# Substitutions in a minibinder against a DRTGG domain-containing protein

The target was a DRTGG domain-containing protein from a Spirochaetales bacterium.

Target sequence: MGVKITLQKVLETLEAESLIPDAPLERTLEYACASDLMSDVLTFSRPKSILLTGLVTPQTVRTAEVADLLAVCFVFGKEPTGETIRLAKETGIPLFRTPYSLFTASGMLYALGITSCRDSK

Starting binder: HLSQEERDAEIEERIKDPKEKLYELMEEAEKADKKEQKKLEKEMEKILKGMSFEELLFFFDHGFYPYYNEHVNKGADAMFRVIARVIREKAAQQ

Here is the predicted structure of the unmutated complex.
Amino acid sequence: MGVKITLQKVLETLEAESLIPDAPLERTLEYACASDLMSDVLTFSRPKSILLTGLVTPQTVRTAEVADLLAVCFVFGKEPTGETIRLAKETGIPLFRTPYSLFTASGMLYALGITSCRDSK
Amino acid sequence: HLSQEERDAEIEERIKDPKEKLYELMEEAEKADKKEQKKLEKEMEKILKGMSFEELLFFFDHGFYPYYNEHVNKGADAMFRVIARVIREKAAQQ
Repeated sequence: MGVKITLQKVLETLEAESLIPDAPLERTLEYACASDLMSDVLTFSRPKSILLTGLVTPQTVRTAEVADLLAVCFVFGKEPTGETIRLAKETGIPLFRTPYSLFTASGMLYALGITSCRDSK
Repeated sequence: HLSQEERDAEIEERIKDPKEKLYELMEEAEKADKKEQKKLEKEMEKILKGMSFEELLFFFDHGFYPYYNEHVNKGADAMFRVIARVIREKAAQQ
């Protein structure tokens, strides 16, 4: 199993901005999924995962909801659409964005001891 | 031995009819009340379960994804719930 790290620590590490209010910062993470292919997220995700992605679309939020993900963090400082924000508020899915690339953000979380959701079978 | 483009074209042809029906069901579900929506979801589920895992993932990523991002409404949300459930069920059987 991966090391359990708080969402707050993850966001501080990623220099992440919260895009909706009331993120559950005390919740712990075990896994991260880094993908721009949402069918992979549905197939391989785990509870208590954070999703790192460049896809700022409403589908990403719905995928996170259905997969019971803890949060979504958009990479490259990307701004989601208003509809994506609205859906996140409706579903209660915390959204963040980091200035880092997908590769860099993934490496930063790996260095914290967070495990990829795909590497466990 | 098929290239990815040839494989994609083959899958697209195989799912042509069920894909069209799924879009019709989404349009009906957008207008439906709660009771009718549940009946439509059952029809969606039946069609989706009839697809192979490869076909299902292809439809999700290439057909449904662009549709959902342009049509965020209750019919598309109904399809999302059903297709995601079927994907996860089939993935667990792999």

Every structure and every effect on binding described here was predicted by computation, and none was measured.

## Round 1: Phe60→Ala

Replacing Phe60 with alanine in the binder's third helix gave a design that ranked better and became the working design. The ring had rested against target Met38, Ser39, Leu42 and Gln59, whereas alanine made no lasting contact. However, binder Tyr65 now reached target Met38, and binder Asn69 settled against target Pro58 and Gln59, suggesting that the ring had crowded its neighbours.

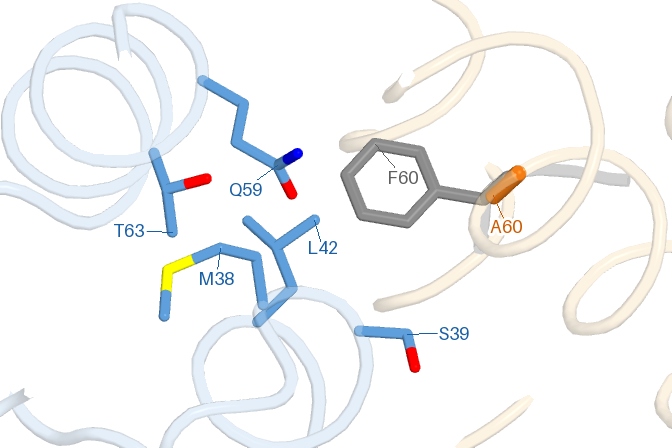
Phe60→Ala, with the old side chain in gray, the new one in orange, and target Met38, Ser39, Leu42 and Gln59 in blue. The close-ups each come from a single predicted structure, whose polar contacts are dashed; the discussion ignores those that don't recur across predictions.

## Round 2: Arg88→Asn

Arg88→Asn, in the binder's fourth helix, left the ranking about the same and was not kept. Arginine had lain against target Leu42 and hydrogen-bonded to its backbone. Asparagine only grazed that residue, so these interactions seemed to contribute little.

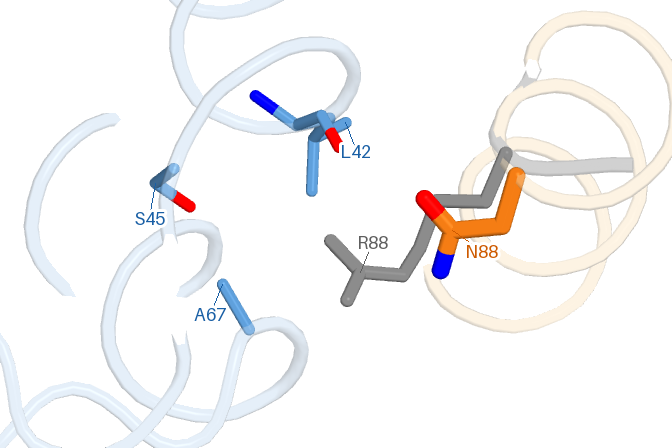
Arg88→Asn beside target Leu42, Ser45 and Ala67.

## Round 3: Leu57→Lys

With Leu57→Lys in its third helix, the binder came out ahead in the prediction, and the substitution was carried forward. Leucine had scarcely reached target Ser39, while lysine packed against it. A long, flexible side chain with a charged tip may have suited this polar spot better than a branched hydrocarbon.

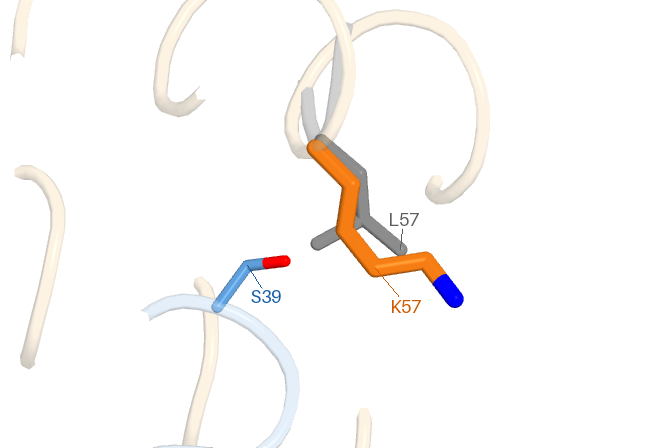
Leu57→Lys beside target Ser39.

## Round 4: Ala60→Phe

Restoring phenylalanine at binder position 60 ranked far worse, so alanine stayed. Where alanine had made no stable contact, the ring again met target Met38, Ser39, Leu42 and Gln59, and the residue's backbone hydrogen-bonded to Gln59. Yet binder Tyr65 lost its packing with target Met38, as did binder Asn69 with target Gln59, which again suggested competition for space.

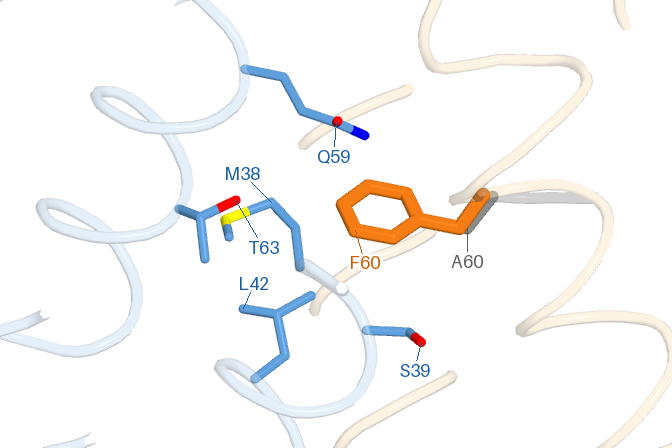
Ala60→Phe among target Met38, Ser39, Leu42 and Gln59.

## Round 5: Asp8→Asn

The substitution Asp8→Asn, in the binder's first helix, made no appreciable difference and was set aside. Neither side chain engaged the target consistently, which probably explained why removing the charge mattered so little.

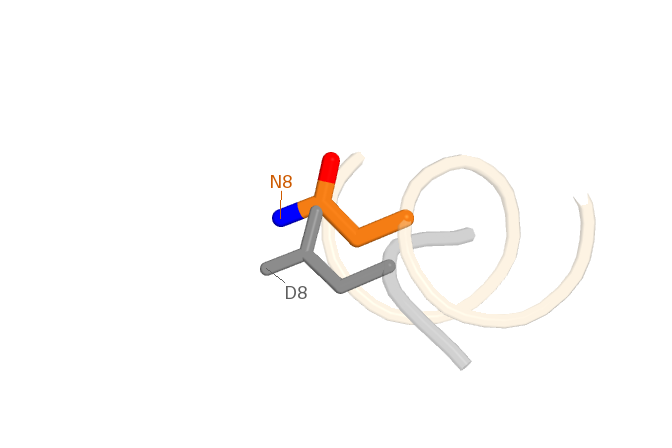
Asp8→Asn, with no target residue near enough to be drawn.

## Round 6: Phe80→Glu

Phe80→Glu, in the binder's fourth helix, came out far behind and was discarded. The ring had lain against target Gln59, Arg62, Thr63 and Val66, along the face of a helix. The prediction could not place the glutamate variant reliably, leaving its contacts unknown. A carboxylate is costly to bury and was presumably a poor replacement for a broad nonpolar ring.

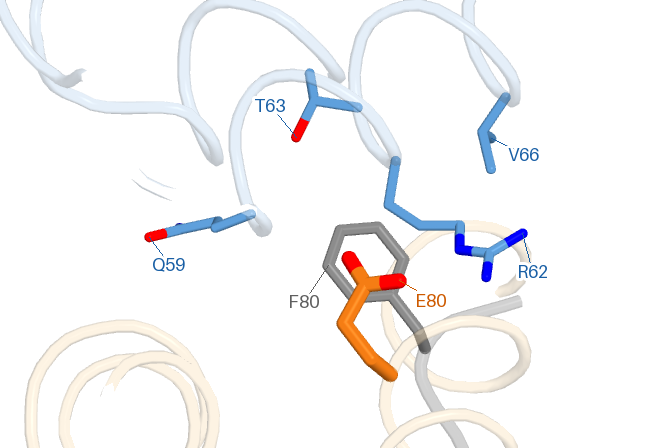
Phe80→Glu with target Gln59, Arg62, Thr63 and Val66.

## Round 7: Val72→Tyr

When Val72 in a binder loop became tyrosine, the design ranked far worse, and valine was retained. Valine had fitted against target Pro58 and Glu83, but tyrosine kept only the Glu83 contact. The larger ring may have been unable to reproduce the close hydrophobic fit with the proline.

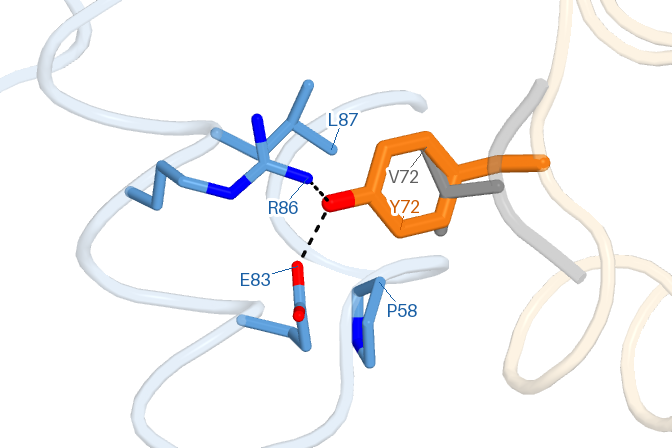
Val72→Tyr near target Pro58, Glu83, Arg86 and Leu87.

## Round 8: Ile87→Met

Ile87→Met, in the binder's fourth helix, ranked about level with the working design and was not adopted. Both side chains touched target Ser39 and Leu42, suggesting that either hydrophobic shape would serve.

Elsewhere, binder Lys57 exchanged its packing on target Ser39 for a hydrogen bond and gained a salt bridge to target Asp40. Binder Asn69 gained a hydrogen bond to target Gln59, while binder Asp61 lost its bond to the target Ser39 backbone.

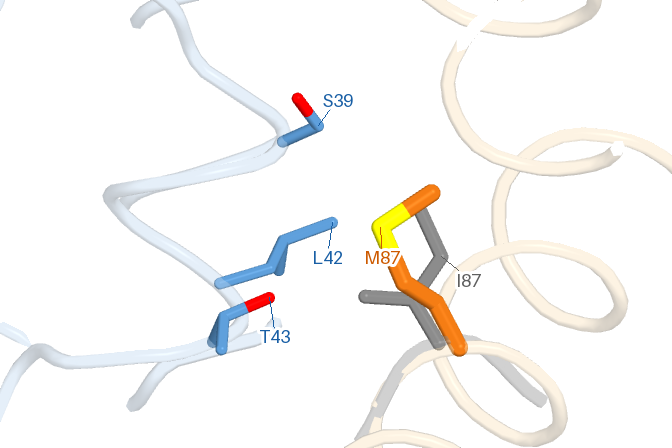
Ile87→Met beside target Ser39, Leu42 and Thr43.

## Round 9: Asp77→Asn

The ranking hardly moved with Asp77→Asn in the binder's fourth helix, and aspartate stayed. Its salt bridge to target Arg62 became a hydrogen bond in the variant, so a neutral polar partner appeared sufficient for that arginine.

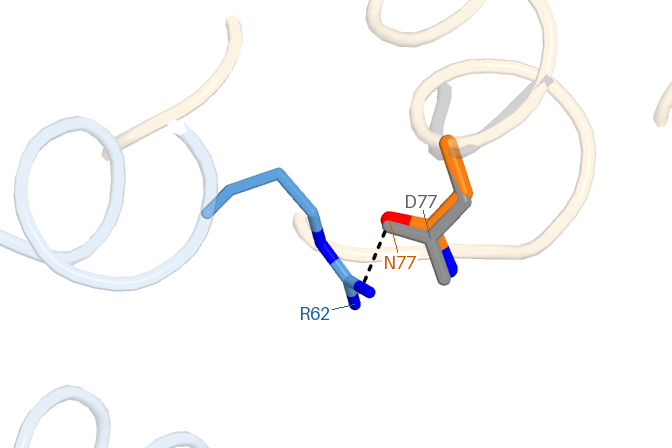
Asp77→Asn with target Arg62.

## Round 10: Pro66→Asp

Changing Pro66 to aspartate in the third helix put the binder far behind, and the change was dropped. Proline had only brushed target Gln59, and aspartate held no persistent contact, although binder Asp61 lost its hydrogen bond to the target Ser39 backbone. That bond had been lost without penalty in round 8, so the contacts did not explain the result. Proline's rigid ring may have helped set the local backbone shape.

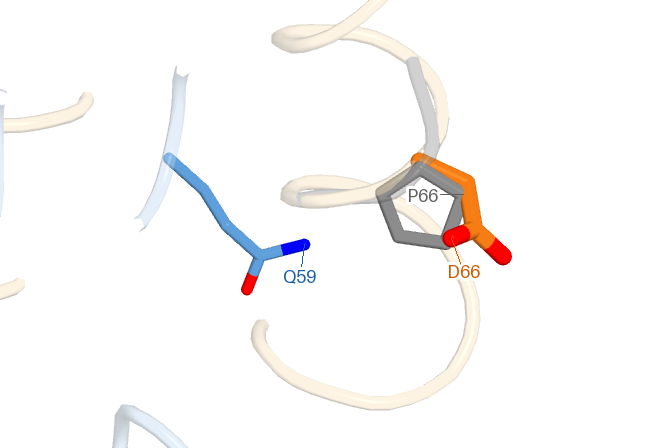
Pro66→Asp near target Gln59.

## Round 11: Arg88→Val

Valine in place of binder Arg88 ranked much the same and was not carried forward. The hydrogen bond to the target Leu42 backbone gave way to a glancing contact with that residue and, as with asparagine, appeared dispensable.

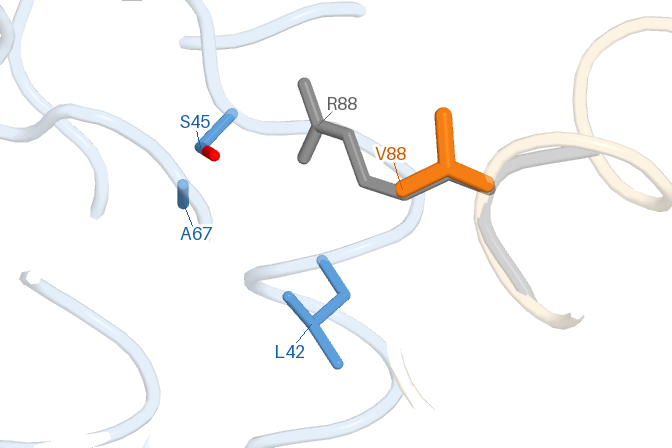
Arg88→Val beside target Leu42, Ser45 and Ala67.

## Round 12: Ala60→Phe and Tyr65→Gly

Made together in the binder's third helix, Ala60→Phe and Tyr65→Gly ranked better, and both entered the working design. Phe60 regained its packing with target Met38, Ser39, Leu42 and Gln59, along with its backbone hydrogen bond to Gln59. Tyr65 had leaned on target Met38 and Gln59, whereas glycine only skimmed Gln59. Binder Asp61 gained packing with target Ser39, while binder Asn69 lost its hydrogen bond to target Thr57 and its packing with Gln59.

Phe60 alone had ranked far worse on this same background in round 4, so removing the tyrosine reversed its effect. The two rings had probably competed for the surface around target Met38 and Gln59. Gly65 was not tested alongside Ala60.

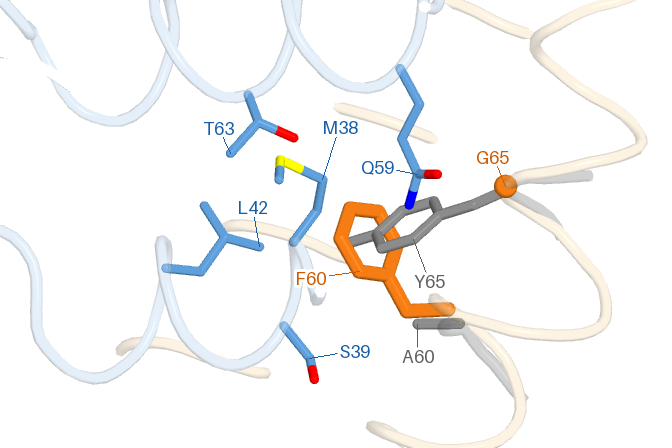
Ala60→Phe and Tyr65→Gly with target Met38, Ser39, Leu42 and Gln59.

## Round 13: Asp77→Glu

Lengthening binder Asp77 to glutamate left the ranking essentially unchanged, and the working design stood. Both acids formed a salt bridge with target Arg62, whose flexible side chain could presumably accommodate either length.

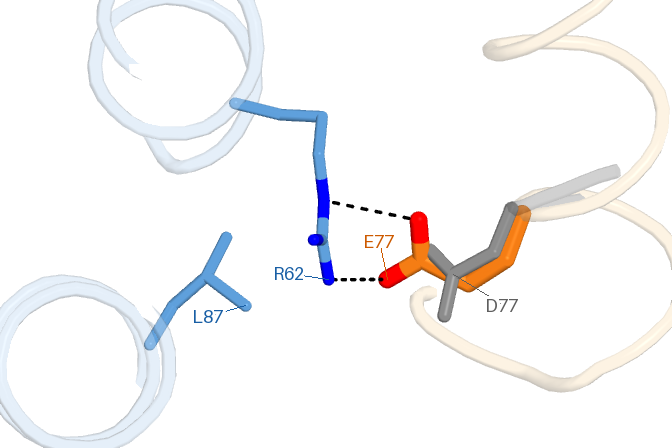
Asp77→Glu near target Arg62 and Leu87.

## Round 14: Phe60→Ile and Asn69→Gln

The pair Phe60→Ile and Asn69→Gln, in the binder's third helix, ranked far worse and was rejected. Isoleucine kept contact with target Ser39 and Leu42 but lost Met38 and Gln59. Glutamine still touched target Thr57, without asparagine's packing on Pro58 or its hydrogen bond to the Gln59 backbone.

Further away, binder Val72 parted from target Glu83, and binder Ala84 and Arg88 from target Leu42, although binder Ile87 gained contact with target Ser39. The interface seemed to have shifted, but neither substitution could be blamed individually.

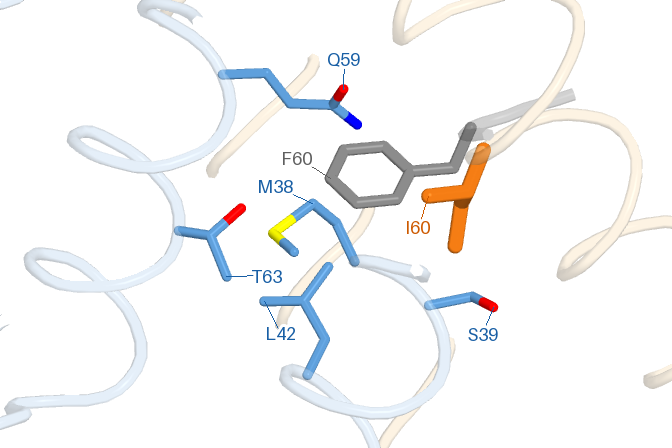
Phe60→Ile among target Met38, Ser39, Leu42 and Gln59.

## Round 15: Tyr68→Arg

Tyr68→Arg, in the binder's third helix, came out far behind in the prediction, so tyrosine remained. It had covered target Pro58, Gln59 and Arg62 and hydrogen-bonded to Arg62. Arginine instead placed a positive charge beside that target arginine, and binder Val72 lost contact with target Pro58. Repulsion and the missing aromatic surface probably both contributed.

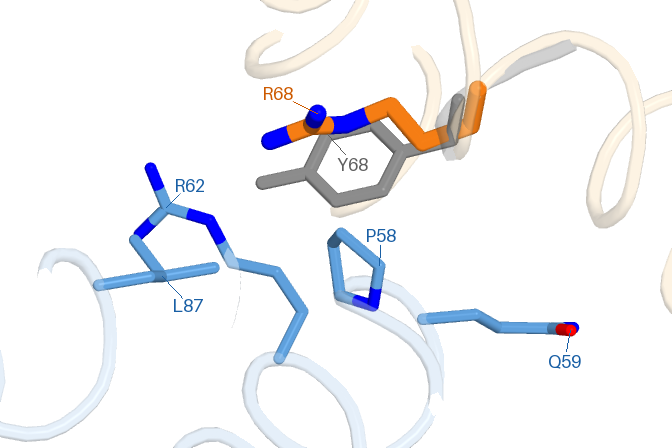
Tyr68→Arg with target Pro58, Gln59, Arg62 and Leu87.

## Round 16: Lys57→Arg

Exchanging binder Lys57 for arginine produced a similar ranking, and lysine was kept. Arginine preserved the packing against target Ser39, adding a hydrogen bond to it and a salt bridge to target Asp40. Competition from water may have limited the value of these polar interactions.

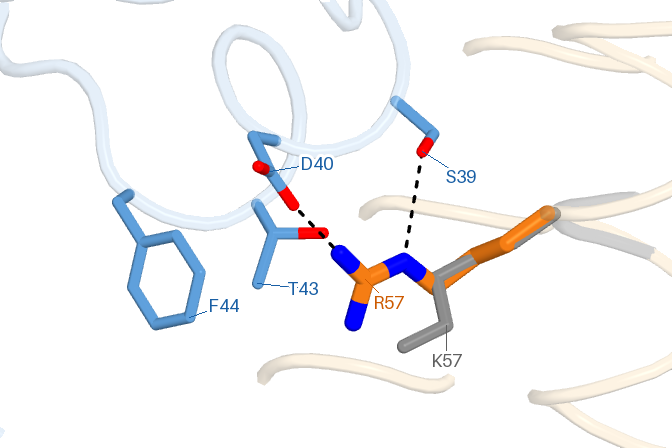
Lys57→Arg near target Ser39, Asp40, Thr43 and Phe44.

## Round 17: Arg88→Ser

With Arg88→Ser, the binder ranked about as before, and the substitution was not retained. In this working design, arginine lay against target Leu42 and hydrogen-bonded to the target Val66 backbone. Serine made only marginal contact with Leu42, again suggesting that little depended on this side chain.

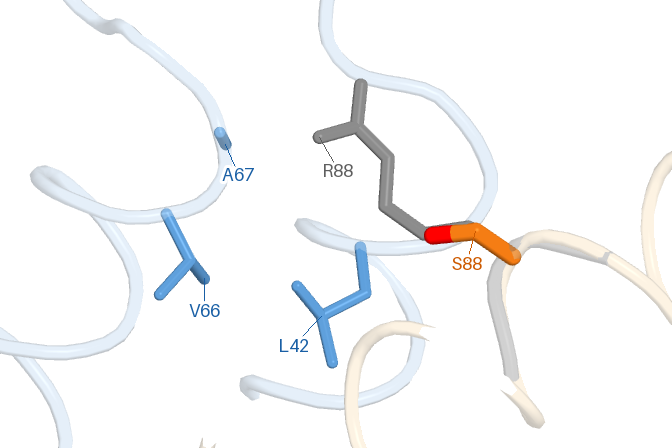
Arg88→Ser beside target Leu42, Val66 and Ala67.

## The final design and what the predictions favored

The best design overall came from round 12. It ranked far better than the starting binder, and its interface was predicted with confidence. Because position 60 had returned to phenylalanine, it differed from the start only by Leu57→Lys and Tyr65→Gly.

Final binder: HLSQEERDAEIEERIKDPKEKLYELMEEAEKADKKEQKKLEKEMEKILKGMSFEELKFFFDHGFGPYYNEHVNKGADAMFRVIARVIREKAAQQ

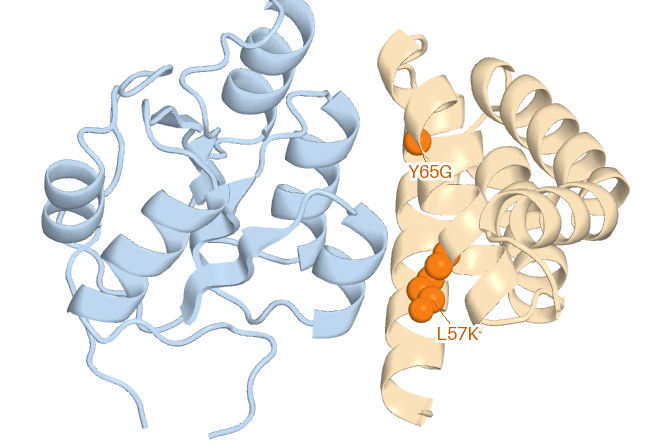
The final complex, with the target in pale blue, the binder in pale orange and the side chains that differ from the start as orange spheres.

The predictions favored an interface carried by aromatic binder residues with room to settle: Phe60 against target Met38, Ser39, Leu42 and Gln59, Tyr68 against target Pro58, Gln59 and Arg62, and Phe80 along the target helix from Gln59 to Val66. Around them, they favored keeping the binder's compact Val72 and its Pro66. Binder Asn69, Ala84 and Ala91 also touched the target but were never varied alone.

Other binder positions allowed more choice. Position 57 suited lysine or arginine, 77 accepted an acid or amide facing target Arg62, and 87 took isoleucine or methionine against target Leu42. Position 88 tolerated every replacement tried.

The changes to avoid, according to the predictions, were an acid at binder position 66 or 80, a bulky ring at 72, and a positive charge at 68 beside target Arg62. Large rings at both 60 and 65 were also disfavored: either ring alone came out ahead of the pair, and Phe60 with Gly65 ranked best.